Interviewer: How does a nanobody grip a surface where aromatic rings and methionines lie among histidines and exposed backbone? It has to cover the greasy parts without leaving polar groups unpaired. Here that surface belongs to a ChsH2 C-terminal OB-fold domain-containing protein from Pseudomonadota.

The target sequence is: MFEMTSVLPVHNAISEPWFDAINRDVLLLQRDPLTGSVQMYPRARVVGFPEREPEWIEASGRATLHSFTVVHRSVHREFSSLTPFVIALVDLEEGARMTSWIVDTPIENIRCDMALKLVFREIHSGLKMPCFVEA

The starting nanobody is: QVQLVEYGGGSVQAGGYLRLSCVASGSGSLLIIMGWYRQAPGKERELVASITINGGPEYADSVKGRFTISRDNAKNTVYLQMNSLKPEDTAVYYCAALDFFRPPGLYWGQGTQVTVSS

Predicted complex (target, then binder):
């Protein structure tokens, strides 16, 4: 491992379980077994406590919308078929915050603090990612 | 925070080839898409090629069949093999990456000049 916290999706011992779970429609989170604190970014150690390894837990899929931005024009060619789409910061029920997308939801219905539900969507050929819809 | 550094730019005669590379570094990032944009003088920056973390490449029509994008996830590096270069390929080439875990937007490298003379 050339960088301790660098996330590489394939053949990286830290990130491989996270990607494998997505292919099975599961979002994994990491939890400090001592405190119960949850962290989103796959890491070898608990954030702030390098002496402890986190445990994997499955996300319930329930979240609330913290903040969002509507993307009306694709900045990347492979996303042009998805515009307009919504990039969001979501607060997971488990206590972690992540960046994701809101899909399949009329833009006029989107407001901060709304309830969200995890779904898995193929955003590019062969690339499935965790996204959120109106609960 | 992601940092992107480009290598491999330079001058070449028409019909020649160049290989660009871009090395990404940064903790806690997940670069789900990496790619190359270019900007010629007086023109808007345009996508040249992109590749997903799973190896799905896409190309601008103007470079299909001549350019090949590839990615070495172990080295956090994306490559652009540019064959059959034409004077109209002359531009500053920018590496770009999309990080799934961090606030939205493309990260950009500093750019590398490619000049194709006839």
């Amino acid at each position: 491992m050339f960088e301790m916290t660098s996330v590489l999706p394939v053949h990286n011992a830290i990130s491989e379980p996270w990607f494998d779970a997505i292919n099975r429609d599961v979002l994994l989170l990491q939890r400090d077994p001592l405190t119960g604190s949850v962290q989103m970014y796959p890491r070898a150690r608990v954030v702030g406590f390098p002496e402890r390894e986190p445990e994997w837990i499955e996300a319930s899929g329930r979240a609330t919308l913290h903040s969002f931005t509507v993307v009306h024009r694709s900045v990347h060619r492979e996303f042009s078929s998805l515009t307009p789409f919504v990039i969001a910061l979501v607060d997971l029920e488990e206590g972690a915050r992540m960046t994701s997308w809101i899909v399949d939801t009329p833009i006029e219905n989107i407001r901060c603090d709304m309830a969200l539900k995890l779904v898995f969507r193929e955003i590019h050929s062969g690339l499935k990612m965790p996204c959120f819809v109106e609960a | 925070q992601v940092q992107l550094v480009e290598y491999g730019g330079g001058s070449v005669q028409a019909g020649g080839y160049l290989r660009l590379s871009c090395v990404a570094s940064g903790s806690g990032s997940l670069l789900i898409i990496m790619g190359w944009y270019r900007q010629a003088p007086g023109k808007e920056r345009e996508l040249v090629a992109s590749i997903t973390i799973n190896g799905g490449p896409e190309y601008a029509d103007s470079v299909k069949g001549r350019f090949t994008i590839s990615r070495d996830n172990a080295k956090n590096t994306v490559y652009l093999q540019m064959n059959s270069l034409k004077p109209e390929d002359t531009a500053v080439y920018y590496c770009a990456a999309l990080d799934f875990f961090r606030p939205p937007g493309l990260y950009w490298g500093q750019g590398t000049q490619v000049t194709v003379s006839s």

Designer: Every structure and binding effect we discuss is computed, not measured. Numbering runs sequentially along each chain, with no antibody scheme. Each step is compared with the parent, the best design so far, and only improvements carry forward.

Interviewer: Take leucine 30 to glycine, in CDR1. Is binding stronger or weaker?

Designer: Weaker, by prediction. Leu30 rests against the target's Pro9, Trp18, Phe19 and Met129. Glycine has no side chain to cover that hydrophobic patch, which probably explains the loss, though the variant cannot be placed reliably.

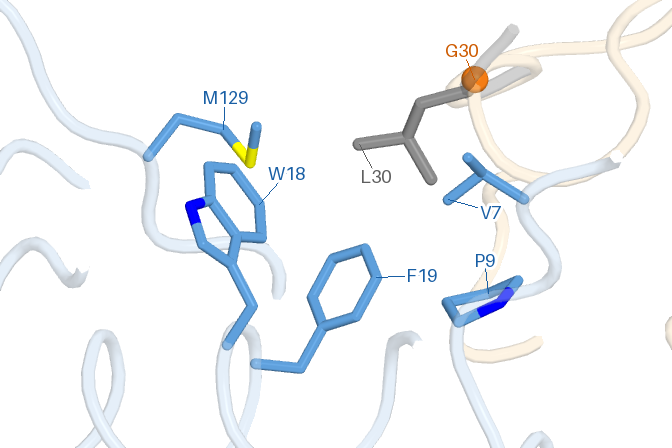
Leucine 30 to glycine, overlaid on the parent's pose, with the old side chain gray, the new residue orange, and target residues including Pro9, Trp18 and Phe19 blue. The close-ups each come from a single predicted structure, whose polar contacts are dashed; the text follows the consensus of the predictions, so the two can differ.

Interviewer: Suppose we change threonine 52 to asparagine, in CDR2. Is this a poorer binder?

Designer: No, it is predicted to be far better, and becomes the parent. Thr52 simply leans on target His124. Asn52 hydrogen-bonds to that histidine and the target's Ser125 backbone, and touches its Leu127. The longer amide seems to reach polar partners that threonine misses.

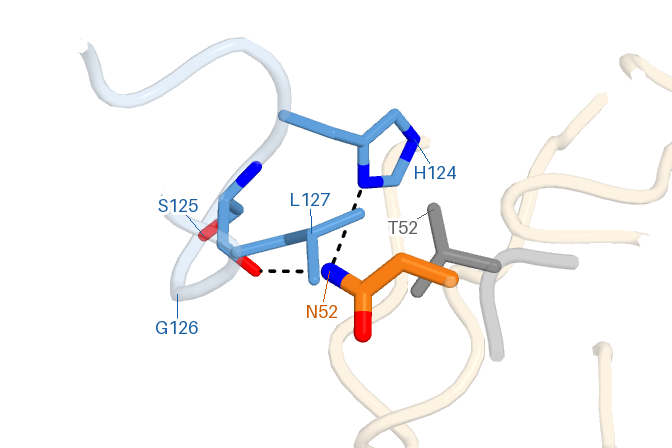
Threonine 52 to asparagine, beside target His124, Ser125 and Leu127.

Interviewer: What is expected of leucine 30 to tyrosine with phenylalanine 101 to leucine, in CDR3?

Designer: Binding is likely much impaired. Position 30 leaves target Phe19 to hydrogen-bond with the target backbone at Leu8 and Pro9. Position 101 gives up target Tyr41 and Pro42, and the pose shifts, costing framework contacts. The new bonds apparently cannot repay the lost packing, but either mutation could be responsible.

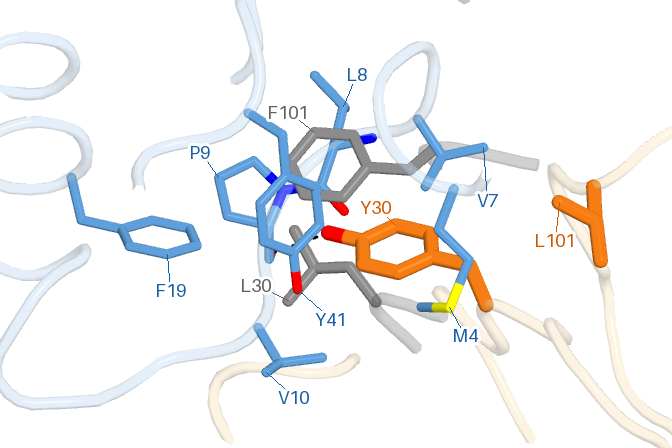
Leucine 30 to tyrosine and phenylalanine 101 to leucine, with target Leu8, Pro9, Phe19 and Tyr41.

Interviewer: Asparagine 54 to leucine, in CDR2: stronger or weaker?

Designer: Stronger in the prediction, so it is kept. A hydrogen bond to the backbone of target Gly126 gives way to packing against target His11, Phe19 and Leu127. Covering this largely nonpolar spot appears to be worth more than the bond.

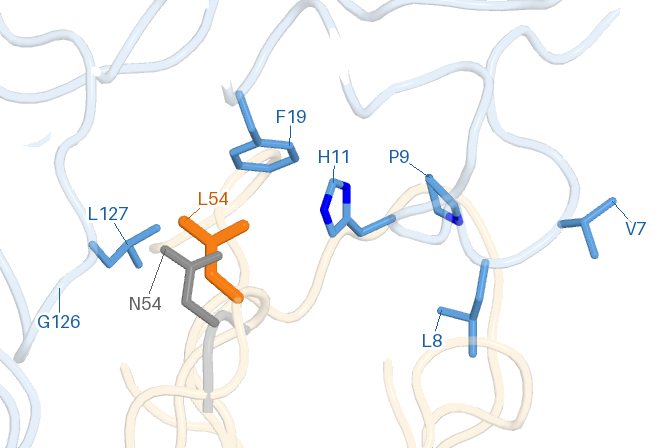
Asparagine 54 to leucine, among target His11, Phe19, Gly126 and Leu127.

Interviewer: Would glycine 56 to aspartate with leucine 98 to arginine make a poorer binder?

Designer: Yes, a far poorer one, as modelled. Gly56 in CDR2 grazes target His124 and Ser125, while Leu98 in CDR3 grazes target His76 and Phe79. Charges may be costly so near the interface, but with no dependable pose, these faint contacts explain little.

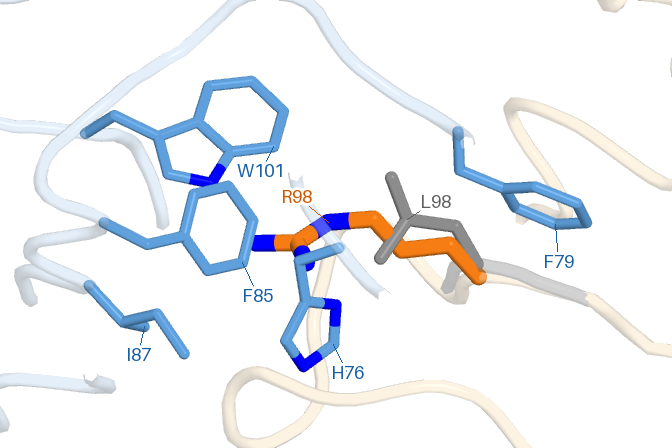
Leucine 98 to arginine, overlaid on the parent's pose near target His76 and Phe79.

Interviewer: What is the outlook for serine 29 to phenylalanine with asparagine 52 to threonine?

Designer: Binding likely falls far below the parent's. Ser29 in CDR1 only brushes target Leu8 and Pro9, whereas Asn52 bonds to target His124 and Ser125. The variant's placement is uncertain. Losing the amide is the natural suspect, although the new ring may contribute.

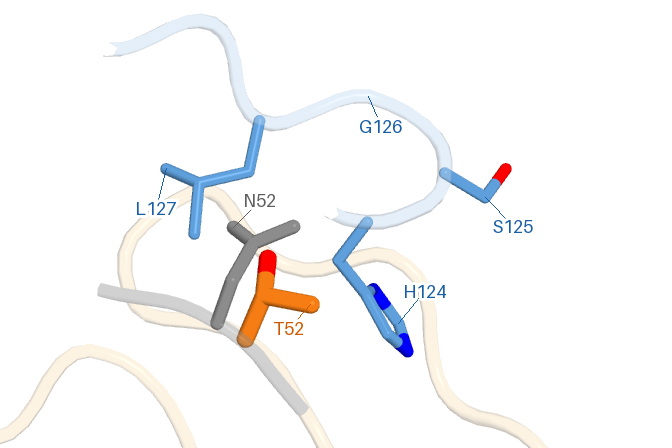
Asparagine 52 to threonine, beside target His124, Ser125 and Leu127.

Interviewer: Does glycine 28 to serine with asparagine 52 to leucine bind more strongly or more weakly?

Designer: Far more weakly, the prediction says, with no trustworthy pose. Gly28 in CDR1 hardly reaches target Val7. Leucine is about asparagine's size but cannot make its side-chain hydrogen bonds, suggesting that position 52 needs polarity, though the mutations are not separated.

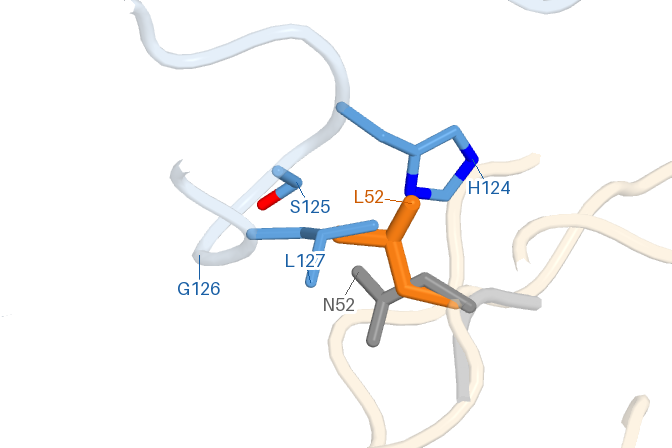
Asparagine 52 to leucine, overlaid on the parent's pose beside target His124 and Ser125.

Interviewer: Suppose CDR3 carries phenylalanine 101 to arginine and proline 103 to leucine. Is it a poorer binder?

Designer: No, a better one by prediction, and the new parent. Pro103 touches target Ile87; in a shifted pose, Leu103 also covers target Thr99, Ser100 and Trp101. Arg101 keeps target Tyr41, but loses the contact with target Pro9 and a backbone bond to target Thr99, and approaches the like-charged target Arg43. Wider strand coverage may outweigh those costs, though the gain belongs to the pair.

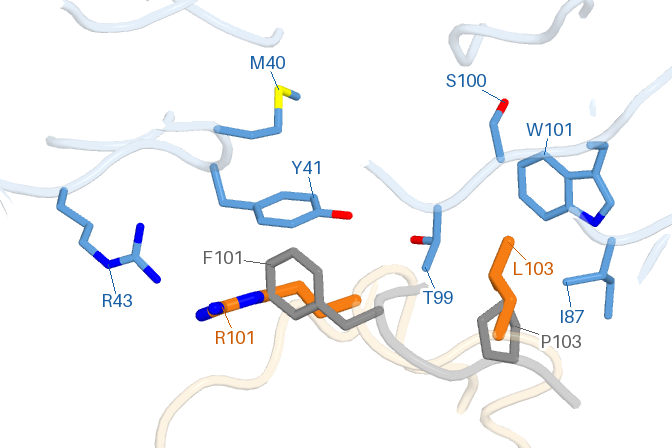
Phenylalanine 101 to arginine and proline 103 to leucine, with target Tyr41, Arg43, Ile87 and Trp101.

Interviewer: What should we expect from leucine 54 to phenylalanine?

Designer: Binding is likely to suffer greatly. The ring meets the same target residues, His11, Phe19 and Leu127, but the pose moves. Binder Leu30, Ile32 and Ile53 lose target Trp18, Met129 and Phe19, respectively. I infer that the bulkier ring fits only by displacing its neighbours.

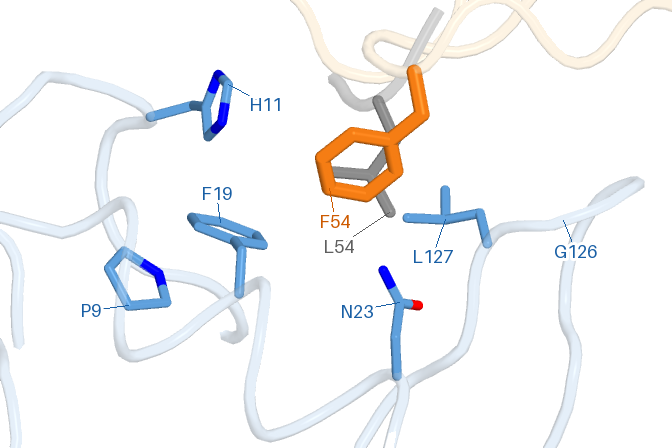
Leucine 54 to phenylalanine, among target His11, Phe19 and Leu127.

Interviewer: Isoleucine 51 to serine with glutamate 58 to tyrosine, both in CDR2: stronger or weaker?

Designer: Much weaker, as computed, and without a settled pose. Glu58 lies against target His124 and Ser125, bonding to the latter's backbone. Ile51 scarcely meets that histidine, but may support its own loop. The contacts cannot tell us which mutation matters.

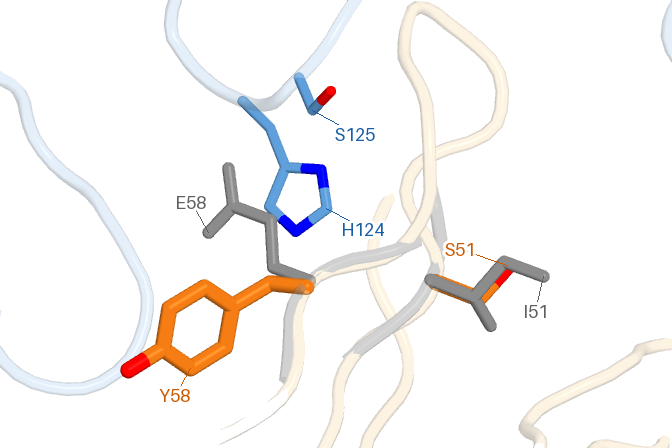
Glutamate 58 to tyrosine and isoleucine 51 to serine, overlaid on the parent's pose near target His124 and Ser125.

Interviewer: Would glycine 56 to asparagine leave a poorer binder?

Designer: No, it is predicted to be about as good, so the parent stays. Where glycine skims the surface, Asn56 contacts target Ser125 and hydrogen-bonds to its backbone. Such a bond may merely replace one with water.

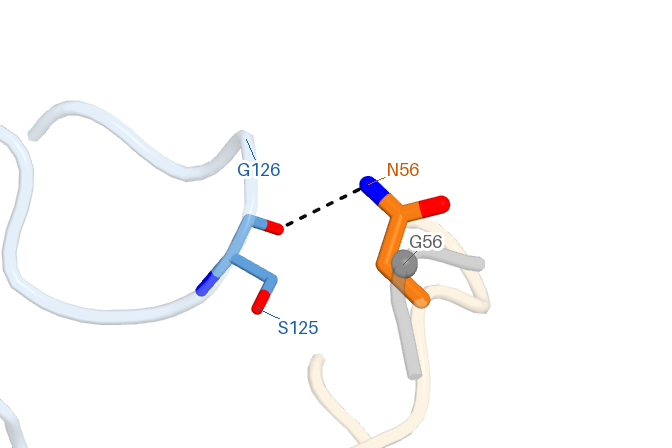
Glycine 56 to asparagine, beside target Ser125 and Gly126.

Interviewer: How should leucine 30 to phenylalanine with proline 57 to isoleucine compare with the parent?

Designer: Binding is likely comparable, and neither is kept. Phe30 retains target Trp18 and Phe19 and adds target Tyr41, while position 57 in CDR2 stays at the fringe, near target Ser125. The extra packing brings no evident net benefit.

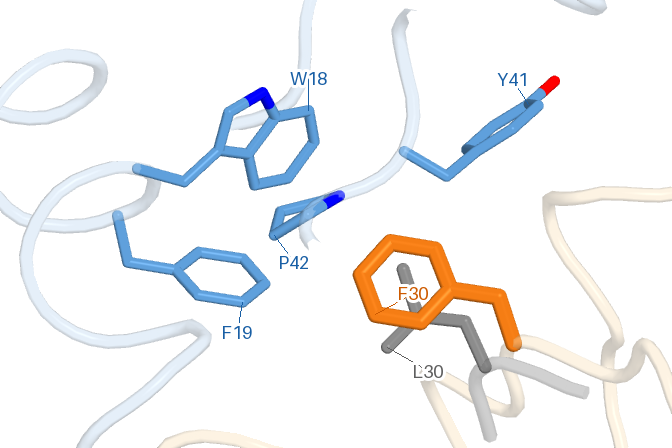
Leucine 30 to phenylalanine, with target Trp18, Phe19 and Tyr41.

Interviewer: Is binding stronger or weaker with isoleucine 53 to phenylalanine and phenylalanine 100 to tyrosine?

Designer: Far weaker, in the prediction. Ile53 in CDR2 contacts target His11 and Phe19, and Phe100 in CDR3 nestles among target Trp18, Tyr41, Met98, Trp101 and Met129. A buried hydroxyl at 100 or crowding at 53 could be costly, but no reliable pose distinguishes them.

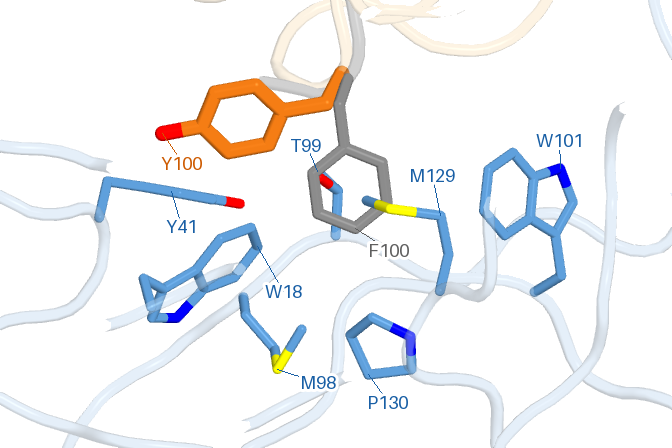
Phenylalanine 100 to tyrosine, overlaid on the parent's pose among target Trp18, Tyr41, Met98 and Met129.

Interviewer: Suppose CDR2 has serine 50 to glutamate and proline 57 to methionine. Is the binder poorer?

Designer: Yes, far poorer as modelled, with its position unresolved. Ser50 hydrogen-bonds to target His124, which Pro57 only brushes. A longer, charged side chain may not fit where serine does, though methionine could share the blame.

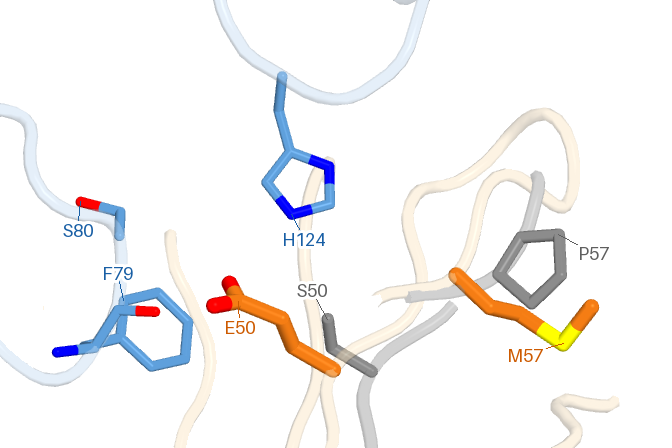
Serine 50 to glutamate and proline 57 to methionine, with target Phe79, Ser80 and His124.

Interviewer: What is the expected result of leucine 30 to methionine with proline 104 to tryptophan?

Designer: Binding is likely improved, and both carry forward. Met30 keeps target Trp18 and Phe19 while reaching target Tyr41 and Pro42. In CDR3, Trp104 keeps target Ile87 and trades target His76 for Thr99. A flexible chain may follow the aromatic patch well, and a broad ring may cover the strands, but neither effect is isolated.

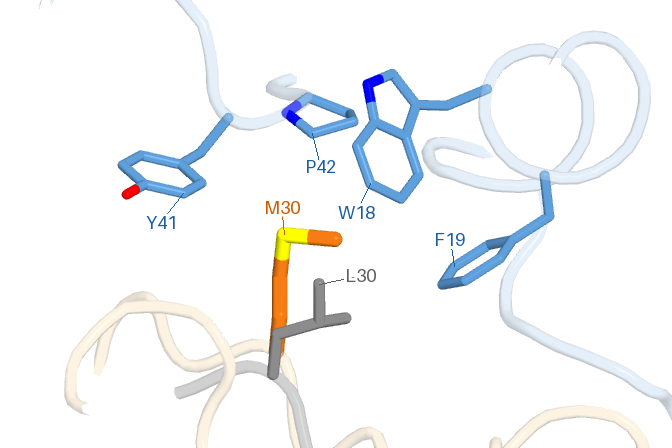
Leucine 30 to methionine, with target Trp18, Phe19, Tyr41 and Pro42.

Interviewer: Asparagine 52 to threonine with arginine 101 to phenylalanine: stronger or weaker?

Designer: Weaker, by prediction. Phe101 keeps target Tyr41 and removes the charge beside target Arg43. Thr52 still touches target His124 and Leu127, but the hydrogen bonds go, as does binder Glu58's bond to target Ser125. That loss seems to exceed any relief from repulsion.

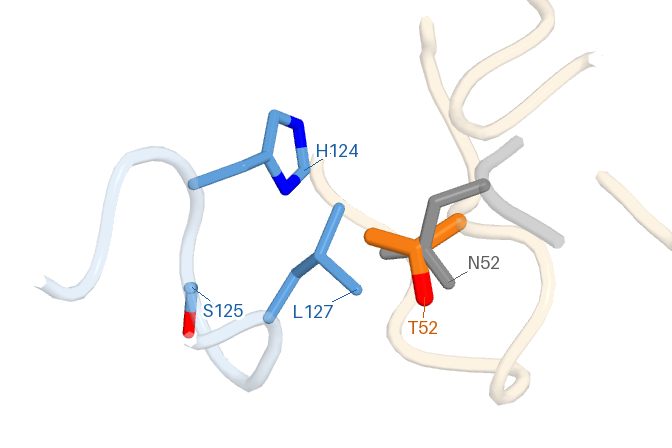
Asparagine 52 to threonine, with target His124, Ser125 and Leu127.

Interviewer: Would glutamate 58 to valine give a poorer binder?

Designer: No, predicted binding is about the same, and the parent stands. Val58 stays against target His124 but gives up target Ser125, including the backbone bond, so that bond looks dispensable.

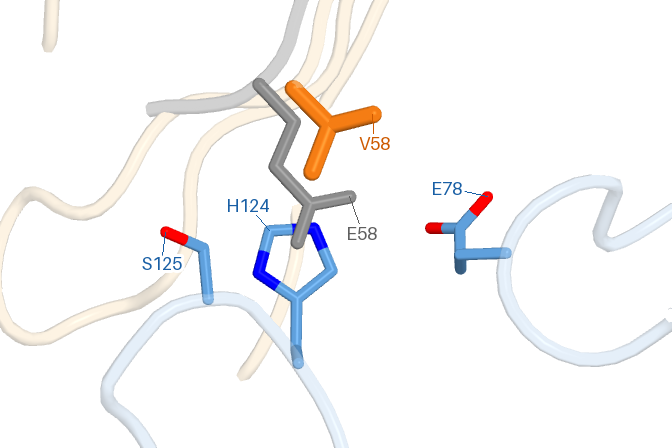
Glutamate 58 to valine, near target Glu78, His124 and Ser125.

Interviewer: What is the outlook for leucine 54 to lysine with phenylalanine 100 to serine?

Designer: Binding is likely much impaired, and no convincing pose emerges. Leu54 rests on target Leu127, and Phe100 fills the target's pocket of aromatics and methionines. Adding charge at one site and removing the ring at the other could each undo hydrophobic burial.

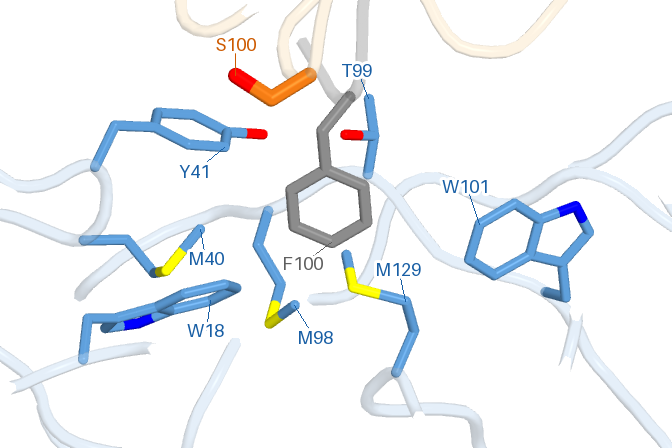
Phenylalanine 100 to serine, overlaid on the parent's pose among target Trp18, Met40, Tyr41 and Trp101.

Interviewer: Which design comes out best?

Designer: The one carrying Met30, Asn52, Leu54, Arg101, Leu103 and Trp104. It is predicted to bind far better than the start, with a confidently modelled interface.

Its sequence is: QVQLVEYGGGSVQAGGYLRLSCVASGSGSMLIIMGWYRQAPGKERELVASINILGGPEYADSVKGRFTISRDNAKNTVYLQMNSLKPEDTAVYYCAALDFRRLWGLYWGQGTQVTVSS

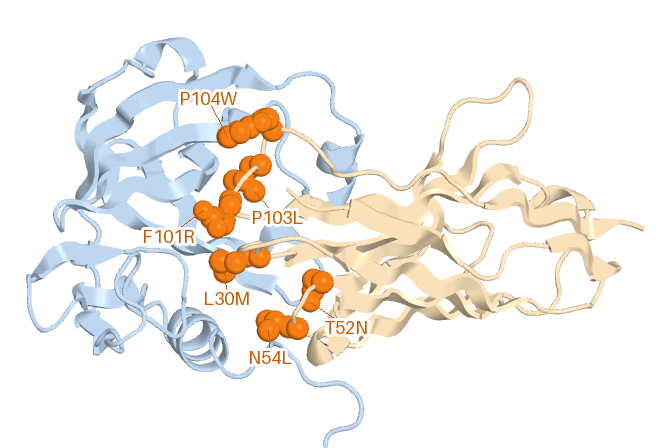
The whole final complex, with the target pale blue, the binder pale orange, and side chains that differ from the start as orange spheres.

Interviewer: So what does this target want from a binder?

Designer: The predictions favor a hydrophobic centre with well-placed polar groups beside it. The clearest evidence, from single mutations, supports asparagine at binder position 52, bonding to target His124 and the Ser125 backbone, and leucine at 54, against target Leu127.

Paired mutations give less certain support for Phe100 in the pocket around target Trp18 and Met129, and for small, polar Ser50 by target His124. They also favor substantial nonpolar side chains at 30, on the aromatic patch, and at 103 and 104, over target Ile87 and Thr99. Positions 56 and 58 tolerate asparagine and valine, respectively, without gain.

The predictions argue against stripping the side chain from 30, replacing the amide at 52, or putting phenylalanine at 54. More tentatively, they discourage altering Phe100 or adding charge at 50, 54, 56 or 98.